# Mutating a minibinder against a pyridoxamine 5'-phosphate oxidase family protein

The target is a pyridoxamine 5'-phosphate oxidase family protein from Sphingobacteriaceae.

Target sequence: METTHLEGIQQLRGLINRGDVAMLCTIHEDHIRSRPMATSDIDEEGNIWFFTDEHSHTTQQLNKNHRITLSYSDHLNGIYLCLNGSASVVKDKNKMEKLFNAVAYEFFPKGLDDPKIALLKVEPKHAEYWDSRDNTMVNFIGILGSSLTEHLQAHISHKEIDL

Starting binder: MLTKKEKNKAYIDELLELLEHFQPNDEDSTFILIVYIVKLLENIEDDNSDDAKEIKKLLRELLKQIRDGKVDEKMLKRVKRQLKEYKKQI

Modelled complex:
């Protein structure tokens, strides 16, 4: 479990870079909403961090339903990553100071003095990616590292082989 | 994978495409444009050639115009021209 979990985190950290634009999908009632987000960090625990407006529609939707999908597309390297998990909006001033960057400045020029600035924390649970340059169609990254992760991996792999 | 120069050329190509289709009222495409401008500025921060100094200056001014909601076609043409000139140099 611990080894598989750490391997999943290391795989994600190798695929996701600071500044990468991702599509975040949220649930709003019976609809899926999506928007681009600029990645601020992926930390040693595998959490993915974004700056956000704490009053945004994204924040409102996440307060009602934390389930998300996050997608990265790197056409230049042929990597396509889709993950699912949960997300929450937090106001952690120390973390915001650590992560504040040039992209965040363009949207929050007053920095941490802007009362609306907040962080969106994504906790991935499952991920899969496709690497077209390595002729790999799908790889599954088990972030949970538990029996549920093993069950889901077997399901997904079997399904993709049949298709 | 890509070298720093190859990555910078790819960023320039993406910026040129984004600028070609730029519409100030499209929040998502404007967001992506801003991110790519910042990425290029960070990657060429240490390049002090005349062409690099000019494009950094123009890109920072374009970011200011985007924040102010006052982007004009003259600025867009200047940026596109200087991006092409800088790409040739690297």
């Amino acid at each position: 479990m611990e080894t598989t979990h750490l391997e999943g985190i290391q795989q994600l950290r190798g695929l996701i870079n600071r500044g990468d634009v991702a599509m975040l999908c949220t649930i709003h009632e019976d609809h899926i909403r999506s928007r681009p987000m600029a990645t601020s960090d992926i930390d040693e625990e595998g959490n993915i961090w974004f700056f956000t407006d704490e009053h945004s529609h994204t924040t409102q939707q996440l307060n009602k339903n934390h389930r998300i999908t996050l997608s990265y597309s790197d056409h230049l390297n042929g990597i396509y990553l889709c993950l699912n998990g949960s997300a929450s909006v937090v106001k952690d001033k120390n973390k915001m100071e650590k992560l504040f960057n040039a992209v965040a400045y363009e949207f929050f020029p007053k920095g941490l003095d802007d009362p609306k600035i907040a962080l969106l924390k994504v906790e991935p649970k499952h991920a899969e990616y496709w690497d077209s340059r390595d002729n790999t169609m799908v790889n599954f990254i088990g972030i949970l590292g538990s029996s549920l992760t093993e069950h889901l991996q077997a399901h997904i792999s079997h399904k993709e082989i049949d298709l | 994978m890509l070298t720093k120069k190859e990555k910078n050329k790819a960023y320039i190509d993406e910026l040129l495409e984004l600028l070609e289709h730029f519409q100030p009222n499209d929040e998502d495409s404007t967001f992506i444009l801003i991110v790519y401008i910042v990425k290029l500025l960070e990657n060429i921060e240490d390049d002090n050639s005349d062409d690099a100094k000019e494009i950094k200056k123009l890109l920072r001014e374009l970011l200011k115009q985007i924040r102010d909601g006052k982007v004009d076609e003259k600025m867009l043409k200047r940026v596109k021209r200087q991006l092409k000139e800088y790409k040739k140099q690297i």

Every structure and effect on binding below is a computed prediction, plausible perhaps, but never measured.

## Mutant 1: M1->Y and V35->T

The binder's M1, in the N-terminal loop, grazes target N77, while its V35, on helix 2, rests against target V21. With both mutated, predicted affinity is lower, and the starting design remains the running best.

Y1 only brushes target N77 and R133, and T35 still meets V21. Threonine resembles valine in shape, so the cost may come from putting a hydroxyl against a nonpolar surface.

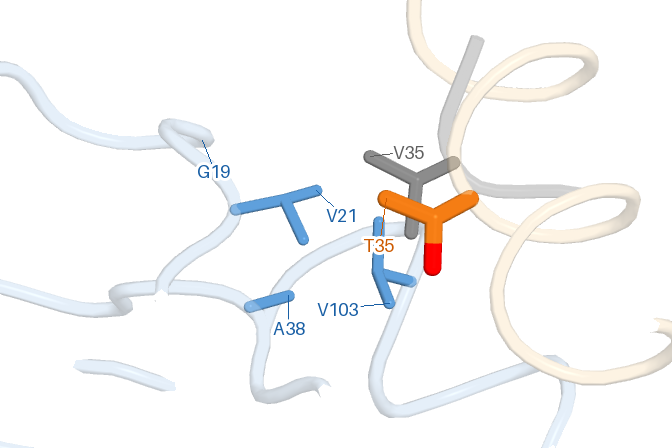
V35->T, with the old side chain in gray, the new one in orange, and target G19, V21, A38 and V103 in blue. These views use one predicted model apiece and draw its polar contacts as dashes; only those that persist from model to model count as bonds in the text.

## Mutant 2: F31->L and E42->Y

On binder helix 2, F31 lies across target P36, M37, A38 and F107, and E42 just reaches target A102. By the model, this mutant is far less likely to bind, so it is dropped.

It has no reliable placement on the target, which leaves no new contacts to read. Losing the broad ring is a tempting explanation, but the change at 42 could equally be responsible.

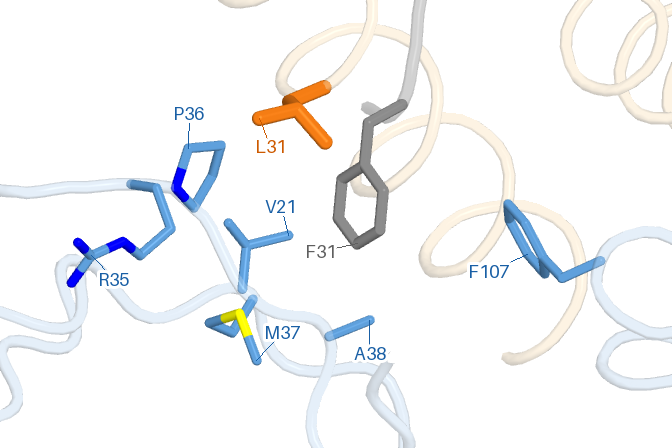
F31->L among target V21, R35, P36, M37, A38 and F107.

## Mutant 3: I34->L and L63->F

The binder's I34, on helix 2, contacts target E106 and F107, and L63 meets the same E106 from helix 3. Predicted binding is greatly reduced, and neither mutation is kept.

The model cannot settle on a bound arrangement. Both positions stay hydrophobic, which suggests a problem of shape around E106, from either altered branching or the larger ring.

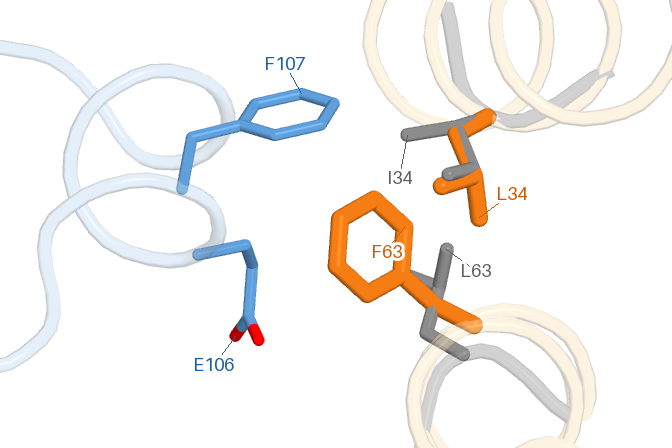
I34->L and L63->F beside target E106 and F107.

## Mutant 4: V35->A and E42->G

These mutations shorten the binder's V35, which touches target V21, and remove the side chain of E42, which skims target A102. The pair gives much lower predicted affinity and is set aside.

The docking is uncertain. Alanine offers less nonpolar surface and glycine tends to destabilize helices, so either could undermine helix 2 as a binding surface.

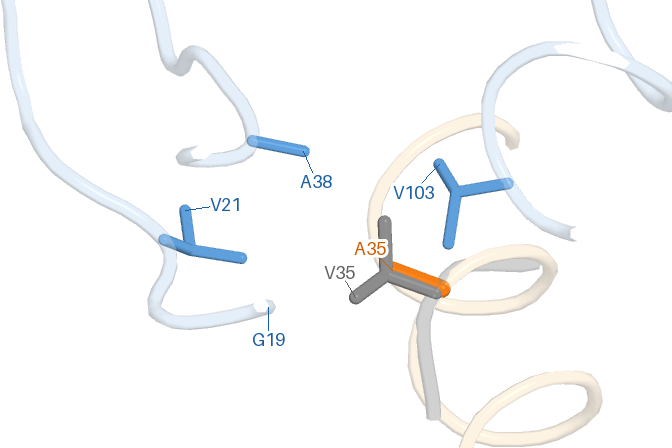
V35->A, overlaid on the earlier design's pose, with target G19, V21, A38 and V103.

## Mutant 5: V38->L and L63->F

V38 on binder helix 2 nestles against target A102 and V103, while the binder's L63 leans on target E106. Predicted binding is sharply reduced, leaving the running best as it was.

No trustworthy complex emerges. Both replacements add bulk facing the same target helix, so crowding is plausible. L63->F is shared with mutant 3, which makes it a suspect without isolating it.

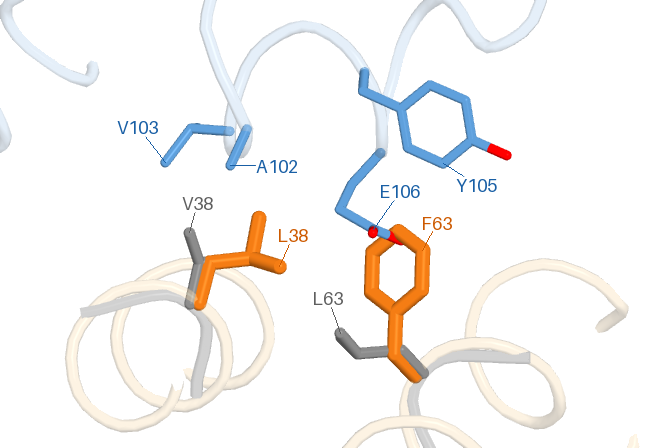
V38->L and L63->F, overlaid on the earlier design's pose, with target A102, V103, Y105 and E106.

## Mutant 6: K39->F and R67->H

The binder's K39, on helix 2, lightly touches target G19 and D20, and its R67, on helix 3, forms a salt bridge with target E106. The model rates this mutant less likely to bind, and it is discarded.

F39 settles against target G19 and V21, while H67 contacts E106 and hydrogen-bonds to it. Histidine is shorter than arginine and mostly neutral, so the lost charge pairing may outweigh the added packing.

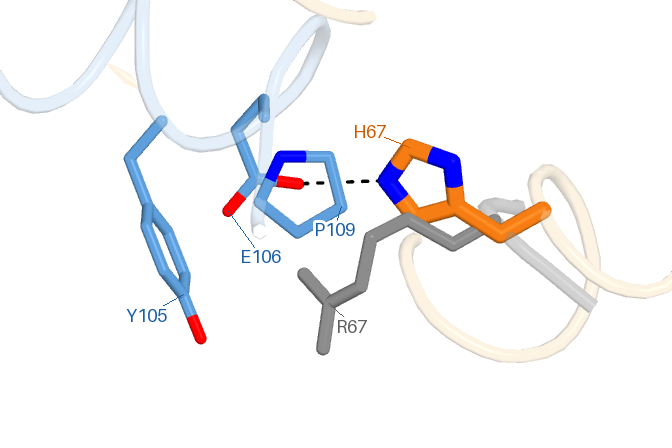
R67->H near target Y105, E106 and P109.

## Mutant 7: F31->Y and V38->F

The binder's F31 covers target P36, M37, A38 and F107, and its V38 sits on target A102 and V103. Predicted affinity comes out lower, so the starting design stays.

Y31 gains a hydrogen bond to the A38 backbone and keeps M37 and F107, but leaves P36. F38 retains its partners and also reaches target E106. Elsewhere, binder V35 picks up A38 and binder L63 loses E106. Perhaps the large ring at 38 displaces L63.

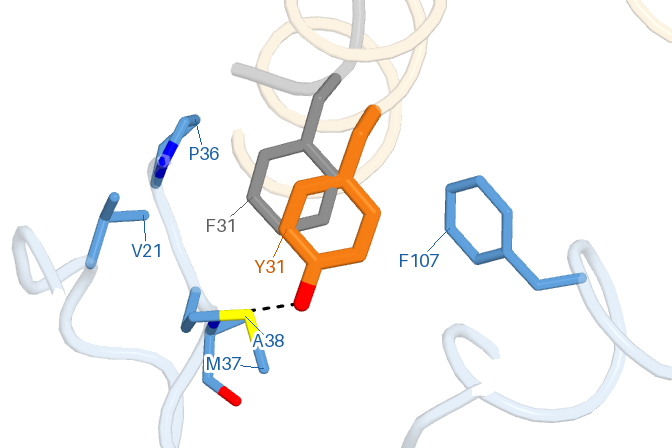
F31->Y with target V21, P36, M37, A38 and F107.

## Mutant 8: L19->I and F31->Y

The same change to F31, over target P36, M37, A38 and F107, now accompanies one at L19, a binder helix 1 residue with no lasting target contact. Predicted binding is improved, and this becomes the running best.

Y31 hydrogen-bonds to the A38 backbone while holding P36, M37 and F107. Binder I32 and Y36 now meet target V21, binder V35 shifts from V21 to A38, and binder A10 eases off target L76. The new hydroxyl is the likeliest benefit, though I19, still off the interface, could help through the fold.

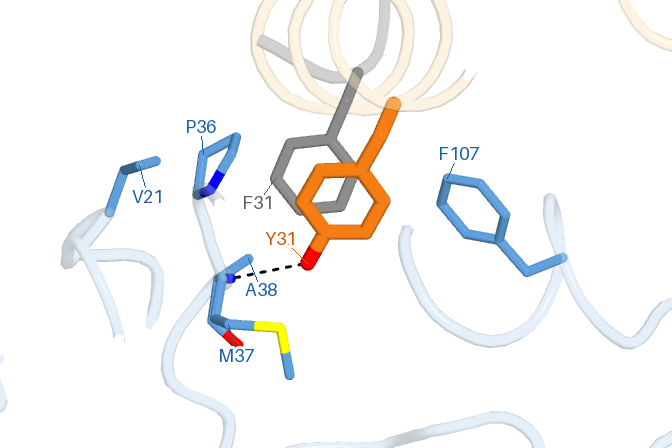
F31->Y surrounded by target V21, P36, M37, A38 and F107.

## Mutant 9: E42->L and L63->Y

The binder's E42 makes glancing contact with target A102, and its L63 adjoins target E106. Against the new running best, predicted affinity is far lower, so both mutations are dropped.

The bound position is too uncertain to interpret. An aromatic at 63 and loss of the glutamate at 42 have each accompanied large setbacks before, and either may matter here.

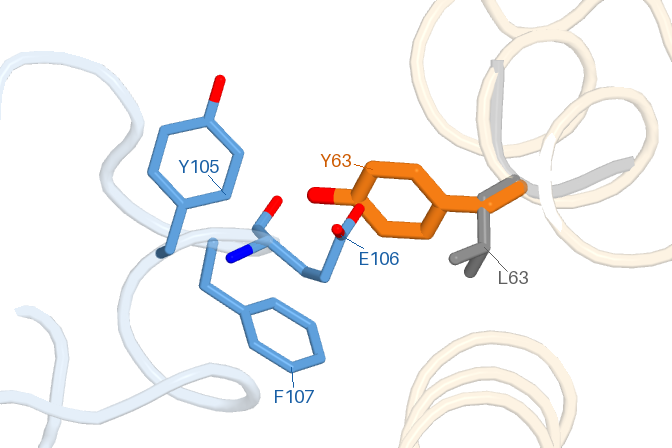
L63->Y, overlaid on the earlier design's pose, with target Y105, E106 and F107.

## Mutant 10: Y31->L and Y36->E

On binder helix 2, Y31 touches target P36, M37 and F107 and bonds to the A38 backbone, while Y36 lies against target V21. Predicted binding is essentially unchanged, and the running best keeps both tyrosines.

L31 holds only P36 and F107, and E36 has no stable partner. Binder I32 loses V21, and binder K39 loses a hydrogen bond to the target's G19 backbone. Repacking may compensate: binder V35 trades A38 for target V21 and V103, and binder A10 returns to target L76. Leucine is thus tolerable at 31 here, casting more suspicion on E42->Y in mutant 2.

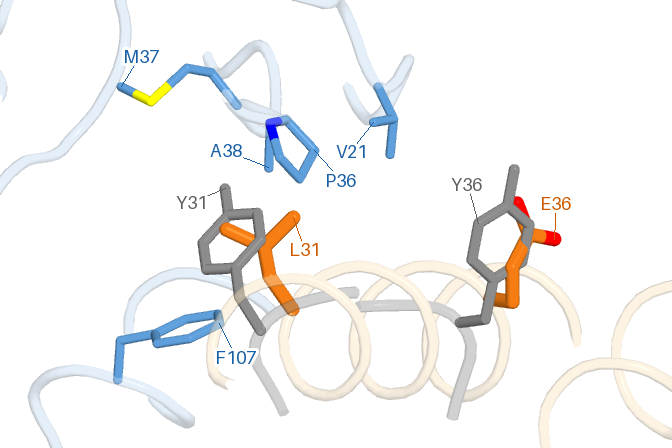
Y31->L and Y36->E with target V21, P36, M37, A38 and F107.

## Mutant 11: Y31->D and V38->T

The binder's Y31 spans target P36, M37 and F107, with its hydrogen bond to A38, and binder V38 faces target A102 and V103. This mutant is much less likely to bind, by the model, and is not retained.

No dependable binding mode appears. Both mutations put polar groups against hydrophobic patches, and stripping water from a charged aspartate is probably especially costly.

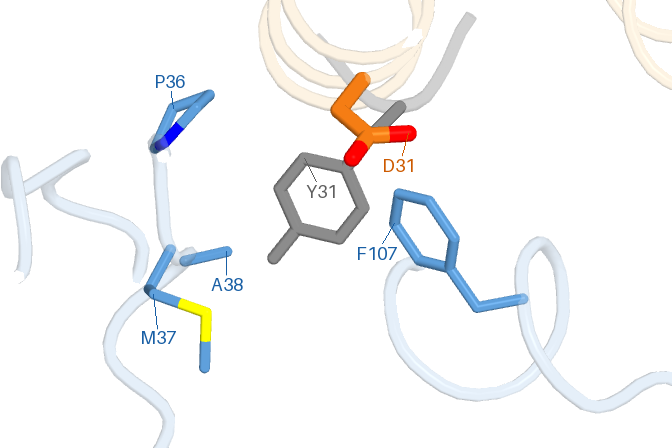
Y31->D beside target P36, M37, A38 and F107.

## Mutant 12: M1->S and I32->L

In the running best, M1 brushes target N77 and R133, and I32 on helix 2 contacts target V21 and P36. Predicted affinity is higher, so both mutations join the running best.

S1 merely grazes N77, and L32 keeps only P36, so the contacts do not explain the gain. Leucine's greater helix propensity or a less greasy terminus might contribute.

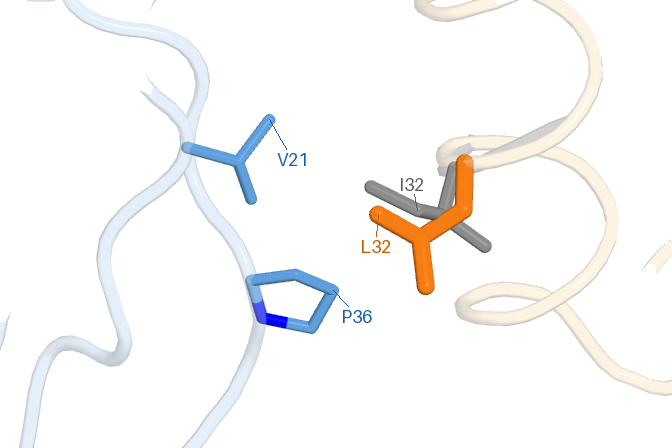
I32->L next to target V21 and P36.

## Mutant 13: L2->T and E42->W

L2, in the binder's opening loop, rests on target L76, and binder E42 now sits against target A102. The model gives greatly reduced binding, and the pair is rejected.

Where this mutant would dock is unclear. Threonine may weaken the hydrophobic contact with L76. Also, tyrosine, glycine, leucine and tryptophan at 42 have all accompanied large losses, hinting that the glutamate's charge or polarity matters more than its size.

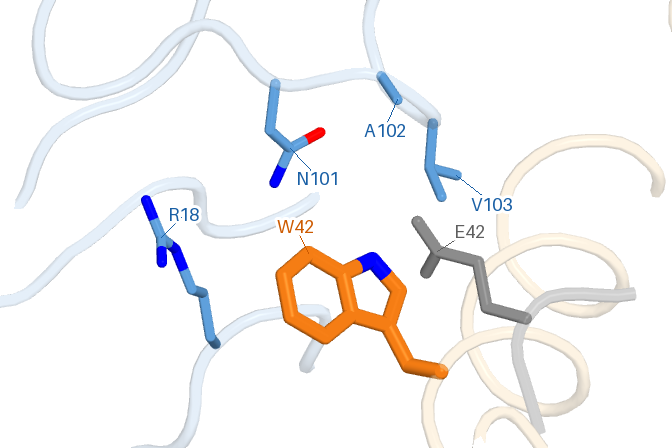
E42->W near target R18, N101, A102 and V103.

## Mutant 14: I34->V and I66->F

The binder's I34 presses on target E106 and F107, whereas its I66, on helix 3, has no persistent target contact. The model finds this mutant more likely to bind, making it the running best.

V34 keeps both partners, F66 stays off the interface, and binder R67 gains contact with target Y105. A smaller residue at 34 and a larger one at 66 may adjust how the helices fit together, but their contributions cannot be separated.

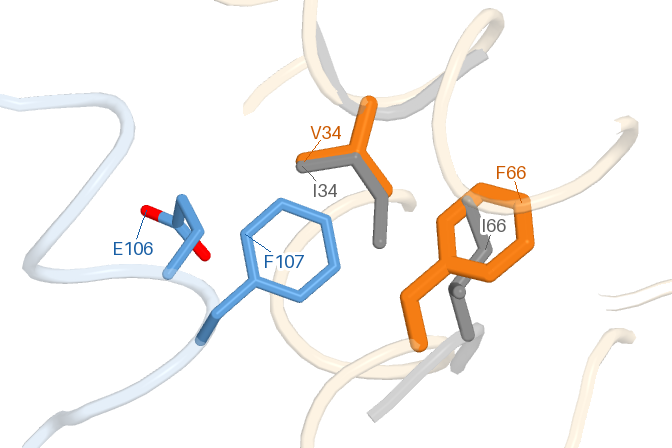
I34->V and I66->F with target E106 and F107.

## Mutant 15: A10->V and L63->F

On binder helix 1, A10 only just meets target L76, while binder L63 lies against target E106. Predicted affinity is much lower, and the running best stands.

V10 now packs against L76, F63 still contacts E106, and binder V35 gains target V103, so the contacts alone do not account for the loss. Every mutant with an aromatic at 63 fares far worse, suggesting that a ring fits poorly there.

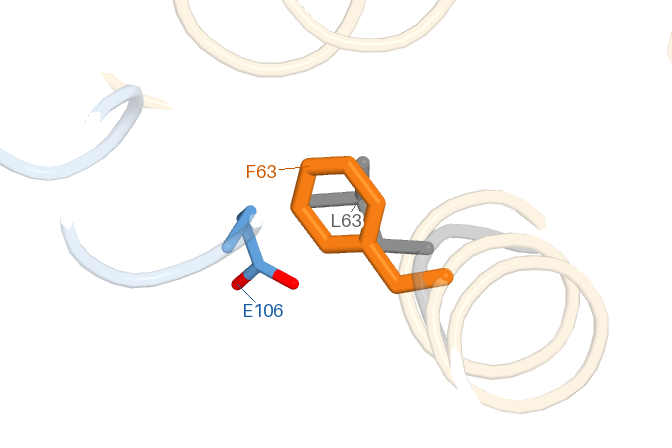
L63->F beside target E106.

## The final design and what this target wants

The overall best is mutant 14, which carries M1->S, L19->I, F31->Y, I32->L, I34->V and I66->F. Its predicted binding is greatly improved over the start, and its interface is modelled with confidence.

Final binder: SLTKKEKNKAYIDELLELIEHFQPNDEDSTYLLVVYIVKLLENIEDDNSDDAKEIKKLLRELLKQFRDGKVDEKMLKRVKRQLKEYKKQI

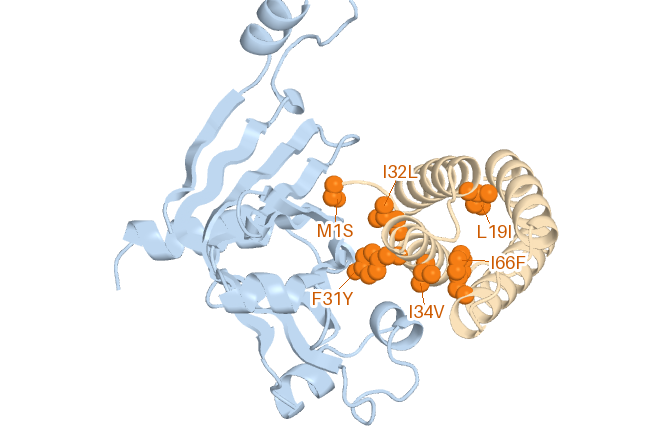
The whole final complex, with the target in pale blue, the binder in pale orange, and side chains that differ from the start as orange spheres.

The predictions favor a largely hydrophobic face on binder helix 2. Tyrosine at 31 covers target P36, M37 and F107 and hydrogen-bonds to the A38 backbone, although leucine is tolerated in one setting. Compact valines suit position 34 against target E106 and F107, 35 against A38, and 38 against A102 and V103.

Around that face, binder D28 and L32 meet target P36, binder Y36 covers target V21, and binder K39 bonds to the target's G19 backbone. From helix 3, the model prefers leucine at 63 against target E106 and arginine at 67 to form the salt bridge and touch target Y105. In the binder's loop, L2 rests on target L76 and N77.

Since mutations come in pairs, single-position lessons remain inferences. Still, the predictions argue against aromatics at 63, replacing the glutamate at 42, giving up the positive charge at 67, aspartate at 31, smaller or polar residues at 35, and larger or polar ones at 38.